Biochemist: The target is a DUF1318 domain-containing protein from Alteromonadales.

Target sequence: MKKWLILLFCALSFNVMALDLQGAKEKGLVGERPDGMVGVVVQSAEAKQVVKSINAKRLQAYKKIASKNNMSVDQVAVLAGEKAIQKTPKGQFILNGAGKWVKK

Starting nanobody, numbered sequentially: EVQLVESGGGLVQAGGSLRLSCAASGFTVSSYPMDWYRQAPGKQRVVVASILRSGRTFYSNSVKGRFTISRDNAKNTVYLQMNSLKPEDTAVYYCAADLGPGFDFTPSYWGQGTQVTVSS

Structural biologist: All the structures and binding effects here are computed predictions, not measurements.

Biochemist: The first step changes the binder by Arg53Ser + Gly100Lys + Asp104Ser. What happens?

Structural biologist: It ranks higher than the start, and all three replacements carry forward. In CDR2, Ser53 adds a hydrogen bond to target Gln86 and removes a positive charge near target Lys104, plausibly easing repulsion. In CDR3, position 100 loses its backbone hydrogen bond to target Lys87, while Ser104 and Gly102 each gain one. No single replacement can take the credit.

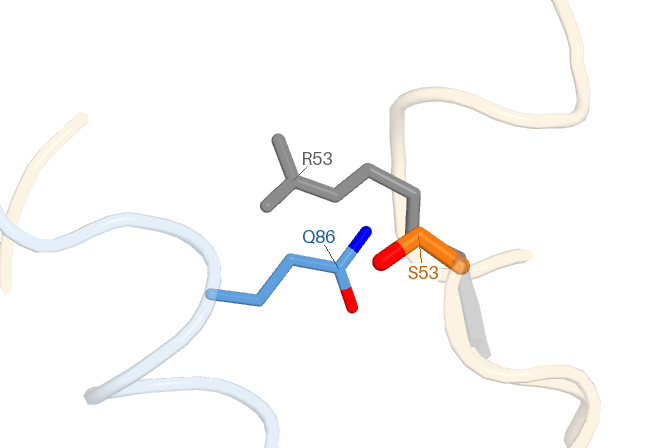
Arg53Ser beside target Gln86, with the old side chain gray, the new one orange and target residues blue. These views use one predicted model apiece and draw its polar contacts as dashes; the description keeps to bonds found in a majority of the models.

Biochemist: What about Ser108Asp, in CDR3?

Structural biologist: It is predicted to be beneficial and is kept. Neither residue makes a lasting target contact, though binder Asp98 regains a salt bridge to target Lys83 that the previous step had lost. The effect may be indirect, perhaps electrostatic, since this target surface is rich in lysine.

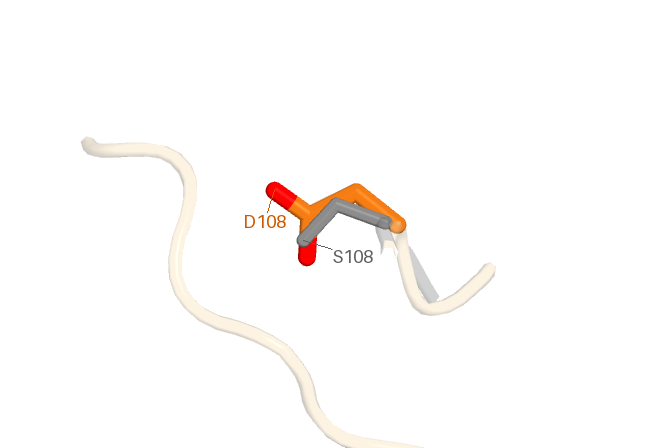
Ser108Asp, with no target residue near enough to show.

Biochemist: And Phe58Thr + Phe103Val + Phe105Tyr?

Structural biologist: A large predicted loss, with no reliable binding pose. In the best design so far, Phe58 of CDR2 rests against target Val78 and Leu79. In CDR3, Phe103 meets target Arg58, Tyr62, Ala80 and Ala84, and Phe105 covers target Ile65, Val76, Leu79 and Ala80. Smaller or more polar side chains probably suit this largely nonpolar helical surface poorly.

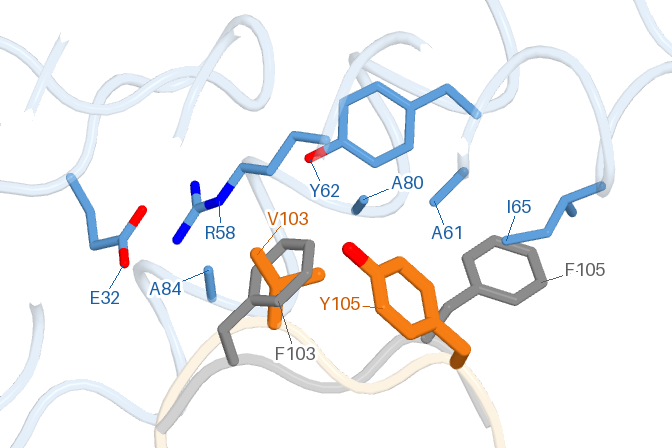
Phe105Tyr and Phe103Val near target Arg58, Tyr62, Ile65, Ala80 and Ala84.

Biochemist: How does Pro33Ile + Asp98Ser + Phe103Pro fare?

Structural biologist: It ranks lower. Ile33 in CDR1 touches target Lys83 and Gln86 as proline does. In CDR3, however, Ser98 gives up the salt bridges to target Lys83 and Lys87, and Pro103 keeps none of the aromatic ring's contacts. Either loss could be responsible.

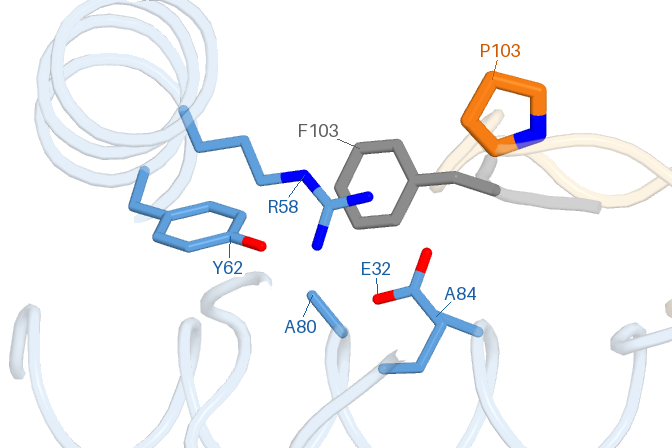
Phe103Pro with target Arg58, Tyr62, Ala80 and Ala84.

Biochemist: What comes of Ser31Arg + Tyr32Leu + Asp35Asn, all in CDR1?

Structural biologist: Predicted affinity decreases sharply. Neutral Asn35 cannot keep the salt bridge to target Lys83, and position 31 loses its backbone hydrogen bond to target Gln86. Position 32 only grazes the target either way. The lost charge pairing is a plausible cause, but it is not isolated.

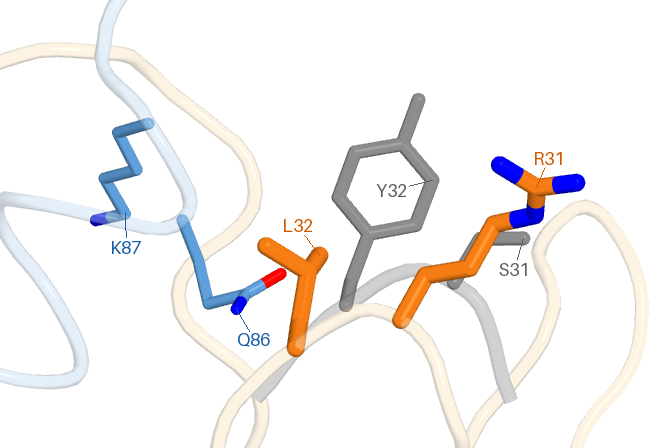
Ser31Arg and Tyr32Leu beside target Gln86 and Lys87.

Biochemist: And Pro33Lys + Pro101Tyr?

Structural biologist: The pair is predicted to be very damaging, and no dependable complex emerges. Pro33 lies against target Lys83, so lysine there could bring like charges together. Pro101 only brushes target Lys87 and Pro89, but its rigidity may help shape CDR3.

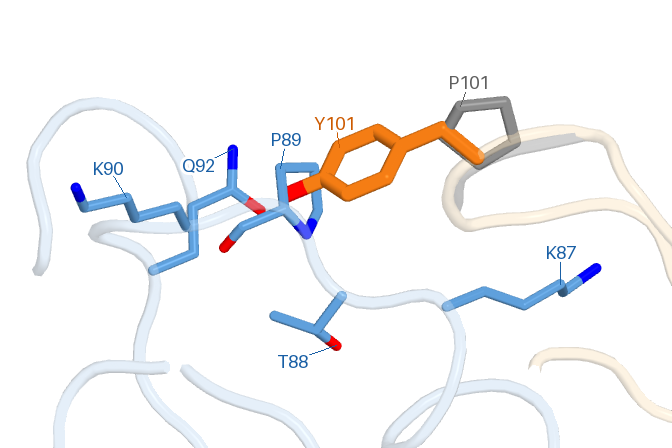
Pro101Tyr, overlaid on the earlier design's pose, near target Lys87, Thr88 and Pro89.

Biochemist: What does Asp35Gln + Ser50Gly + Gly102Thr do?

Structural biologist: It ranks far lower. Gln35 loses the salt bridge to target Lys83, Gly50 in CDR2 loses contact with target Leu79, and Thr102 loses the backbone hydrogen bonds to target Lys87. Glycine may permit a loop shape that threonine resists. New CDR2 contacts, including a hydrogen bond from Ser54 to target Glu82, do not compensate.

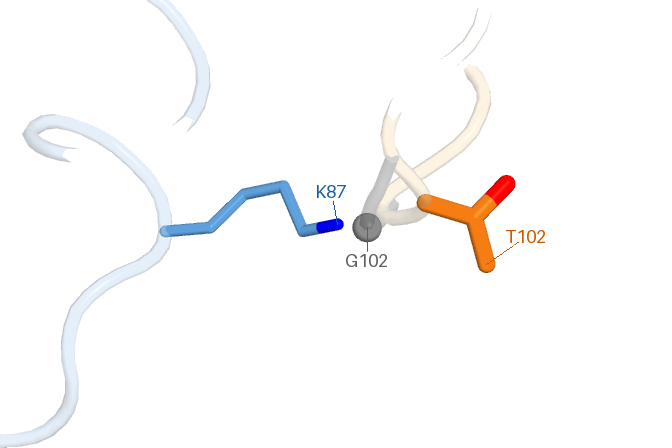
Gly102Thr near target Lys87, with the old binder overlaid on the new pose.

Biochemist: How about Lys100Tyr?

Structural biologist: A predicted loss, so lysine stays. The backbone at 100 still bonds to target Lys87, but binder Gly102 loses its backbone-to-backbone bond to that residue, and binder Arg56 and Phe105 lose packing against target Glu82 and Ala80, respectively. The ring may shift how the loop sits.

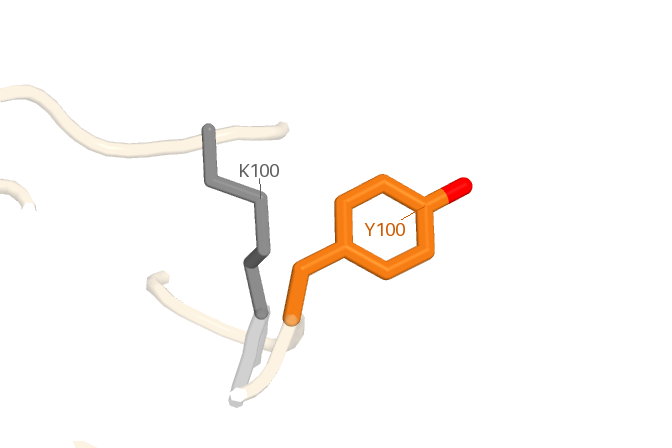
Lys100Tyr, with no target residue close enough to draw.

Biochemist: And Phe58Tyr + Gly102Tyr?

Structural biologist: That is predicted to be strongly deleterious. Tyr58 retains the contacts with target Val78 and Leu79, whereas Tyr102 loses glycine's hydrogen bonds to target Lys87. Binder Asp98 also loses its bridge to target Lys83. This points toward position 102, without clearing the added hydroxyl at 58.

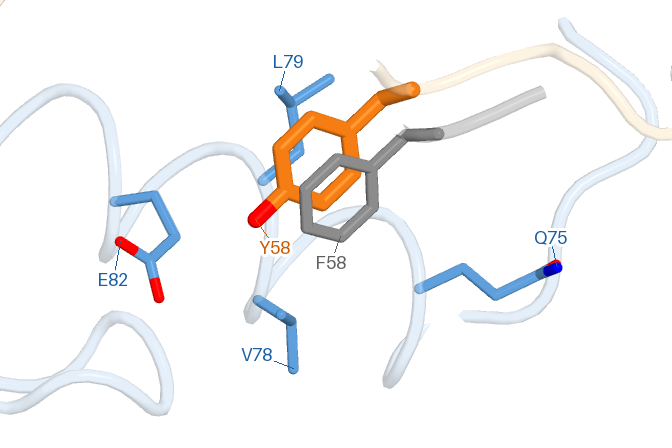
Phe58Tyr among target Gln75, Val78, Leu79 and Glu82.

Biochemist: What about Phe58Trp + Gly102Ala at the same positions?

Structural biologist: Predicted affinity falls steeply. The bulkier Trp58 keeps target Leu79 but trades Val78 for Met71, and nearby binder Tyr59 and Asn61 lose backbone hydrogen bonds to target Gln75 and Asn70. Even with little alanine at 102, the bonds to target Lys87 disappear, which fits a need for glycine.

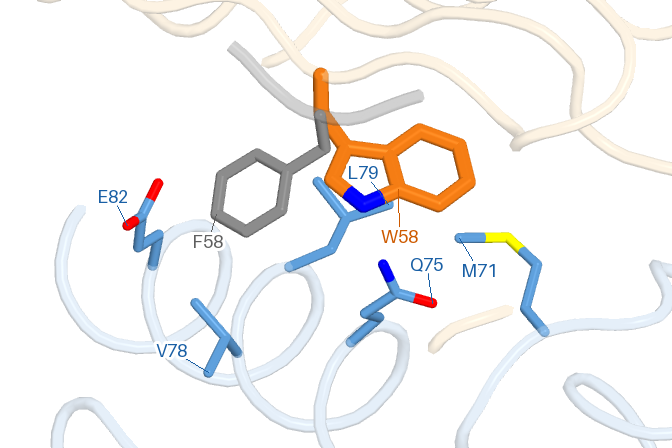
Phe58Trp near target Met71, Val78 and Leu79.

Biochemist: How does Tyr59Ile + Ser104Glu compare?

Structural biologist: It ranks far below the best design so far. Position 59 in CDR2 loses its hydrogen bond to target Gln75, and position 104 loses its bond to target Lys87. Both involve the binder's backbone, so the new side chains probably alter its placement. Glutamate forms no salt bridge despite the nearby lysine.

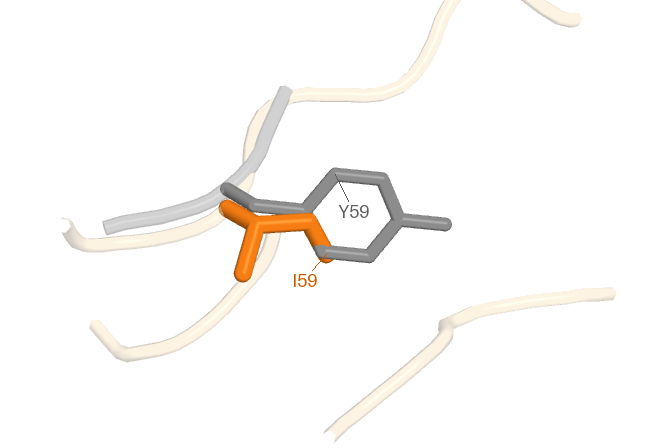
Tyr59Ile, with no target residue within drawing range.

Biochemist: And Tyr32Phe + Asp98Tyr?

Structural biologist: A large predicted loss, and the binder cannot be placed with confidence. Tyr32 has only a glancing contact with target Gln86, while Asp98 pairs with target Lys83 and Lys87. Swapping that carboxylate for a bulky neutral ring is the likelier cause.

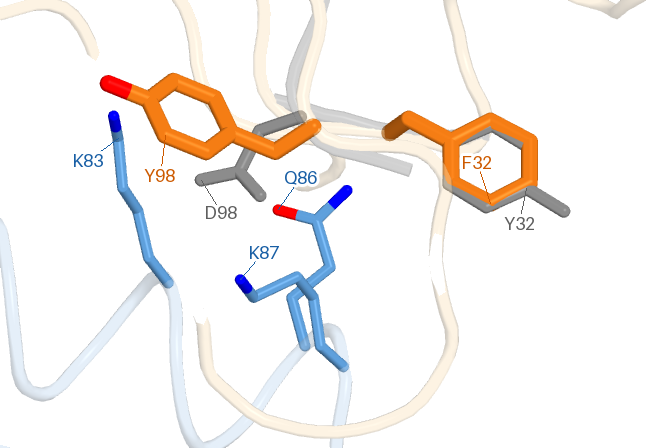
Asp98Tyr and Tyr32Phe, overlaid on the earlier design's pose, with target Lys83, Gln86 and Lys87.

Biochemist: What happens with Ser53Arg + Lys100Asn + Ser104Asp?

Structural biologist: It ranks much lower and yields no trustworthy pose. The outgoing residues hydrogen-bond to target Gln86 and Lys87, and Arg53 may restore repulsion with target Lys104. Yet the starting binder does dock with Arg53 and Asp104, so the contacts do not fully explain the drop.

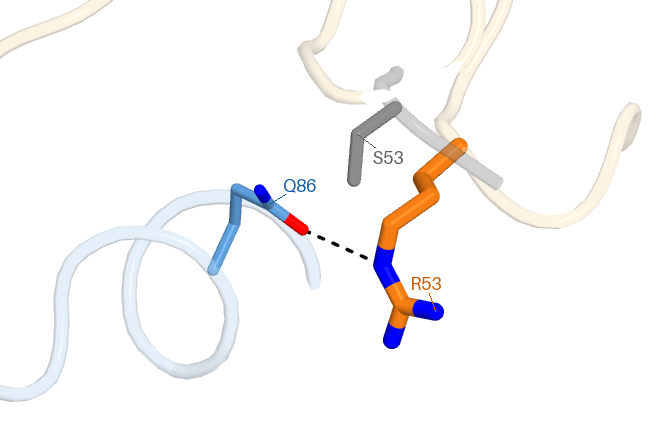
Ser53Arg beside target Gln86.

Biochemist: And Asp35Ser + Tyr59Phe + Phe103Arg?

Structural biologist: This step is predicted to be highly damaging, leaving the pose uncertain. It removes an acidic partner of target Lys83 and puts a positive charge where Phe103 meets target Arg58 and its uncharged neighbours. Both look unfavorable, and the effect of losing the hydroxyl at 59 cannot be separated.

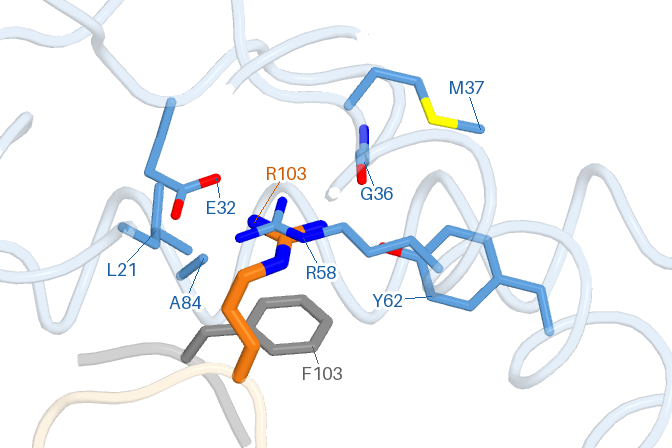
Phe103Arg, overlaid on the earlier design's pose, near target Glu32, Arg58, Tyr62 and Ala84.

Biochemist: What does Pro33Asp + Phe105Met do?

Structural biologist: Predicted affinity increases, making this the best design so far. Asp33 replaces proline's packing with a salt bridge to target Lys83 and a hydrogen bond to target Gln86, while binder Asp35 gives up its own bridge. Flexible, nonpolar Met105 keeps target Ile65, Leu79 and Ala80, loses Val76, and packs against Lys83 in place of a backbone hydrogen bond. Either replacement, or both, may supply the gain.

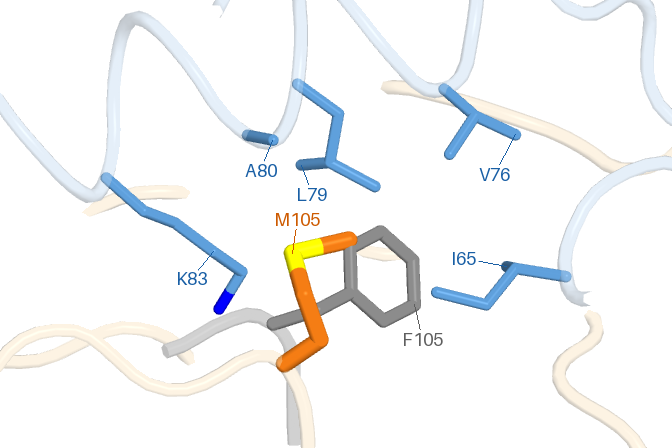
Phe105Met among target Ile65, Val76, Leu79, Ala80 and Lys83.

Biochemist: From there, what about Arg56Val + Phe103Tyr?

Structural biologist: It ranks far lower, without a convincing pose. Valine cannot reproduce the salt bridge from Arg56 in CDR2 to target Glu82. Tyr103 adds a hydroxyl to a ring lying against target Ala80, Lys83 and Ala84, where burying it may be costly.

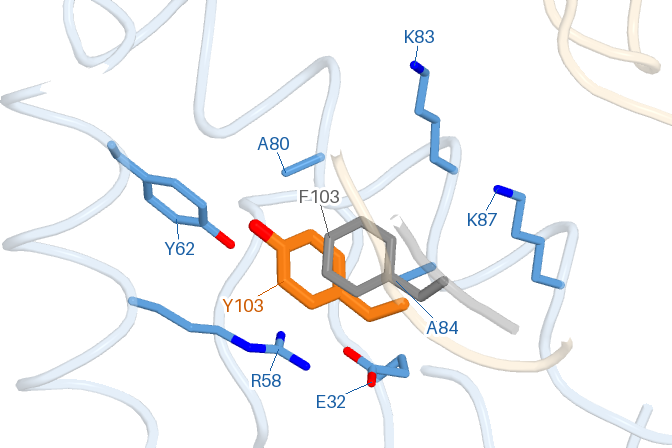
Phe103Tyr near target Tyr62, Ala80, Lys83 and Ala84.

Biochemist: And Asp108Ser?

Structural biologist: The reversal is predicted to be deleterious. Again neither residue holds a steady contact, so the interface offers no direct explanation. Still, both steps that isolate this position favor aspartate, which stays.

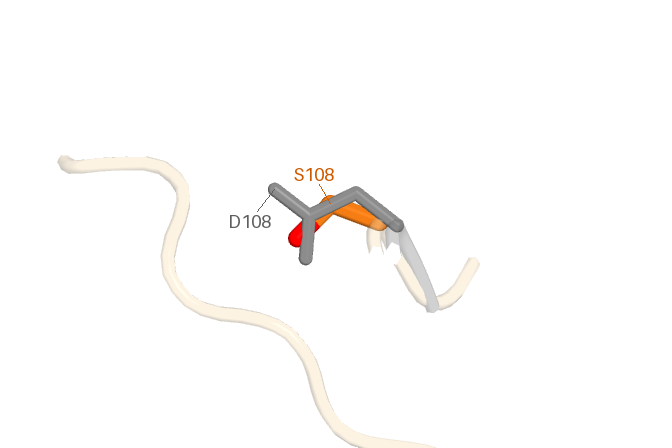
Asp108Ser, with no target residue near enough to appear.

Biochemist: How does Asp33Pro + Leu52Ala fare?

Structural biologist: A large predicted loss. Pro33 gives up the polar bonds to target Lys83 and Gln86, though binder Asp35 recovers its salt bridge. Ala52 in CDR2 loses leucine's packing against target Leu79, Glu82 and Lys83, and binder Met105 also slips off Leu79. Earlier leading designs accommodate Pro33, so the shortened side chain at 52 probably contributes.

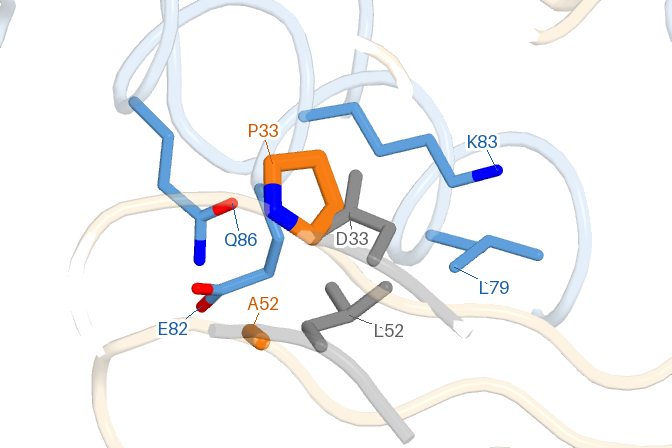
Leu52Ala and Asp33Pro with target Leu79, Glu82, Lys83 and Gln86.

Biochemist: And Tyr59Phe + Asp98Glu?

Structural biologist: Predicted affinity decreases greatly, and no reliable pose remains. Glutamate keeps the charge, but its extra length may spoil the salt bridge to target Lys87. Tyr59 bonds to target Gln75 through a backbone hydrogen bond, yet both variants containing Phe59 fare badly, so its hydroxyl could matter too.

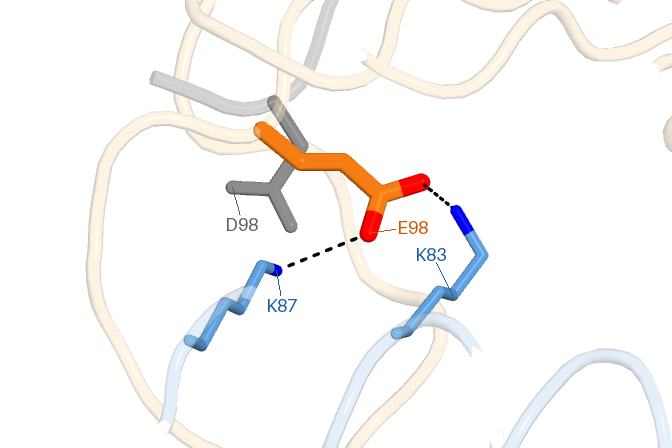
Asp98Glu beside target Lys83 and Lys87.

Biochemist: Which design is best overall?

Structural biologist: The one carrying Pro33Asp + Arg53Ser + Gly100Lys + Asp104Ser + Phe105Met + Ser108Asp. It ranks far higher than the start, and its interface is predicted with confidence.

Its sequence: EVQLVESGGGLVQAGGSLRLSCAASGFTVSSYDMDWYRQAPGKQRVVVASILSSGRTFYSNSVKGRFTISRDNAKNTVYLQMNSLKPEDTAVYYCAADLKPGFSMTPDYWGQGTQVTVSS

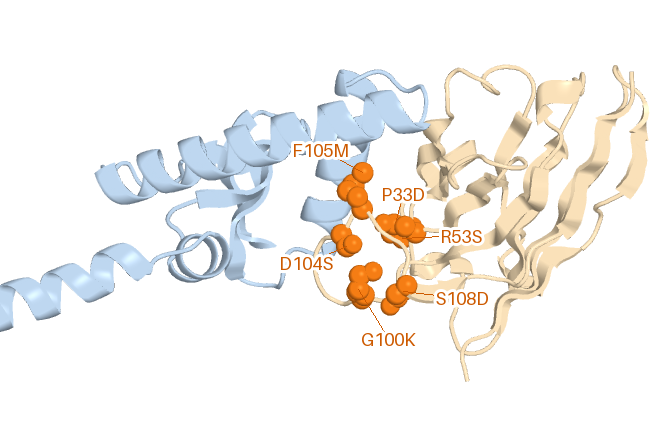
The whole final complex, with the target pale blue, the binder pale orange and side chains that differ from the start as orange spheres.

Biochemist: So what does this target want from a binder?

Structural biologist: The predictions favor short acidic side chains facing its lysines: binder Asp33 at target Lys83, and Asp98 at target Lys87. Binder Arg56 supplies the opposite charge for target Glu82, and Asp108 helps without direct contact.

They also favor nonpolar cover for the target's helices around Ile65, Val78, Leu79, Ala80 and Ala84, provided by binder Leu52, Phe58, Phe103 and Met105. Hydrogen bonds surround that patch: small, polar Ser53 reaches target Gln86, the backbones of Lys100 and Gly102 hold target Lys87, and Tyr59 meets target Gln75. The binder's framework joins in, with Gln44, Val46, Val47, Asn61 and Ser62 along target Lys68 to Asn70.

The predictions argue against replacing binder Gly102, neutralizing Asp35, lengthening or neutralizing Asp98, placing positive charge at 33 or 103 or tyrosine at 100, and shrinking or adding polarity to Leu52, Phe58 or Phe103. Most of these lessons are inferred from combined replacements, since only positions 100 and 108 are changed alone.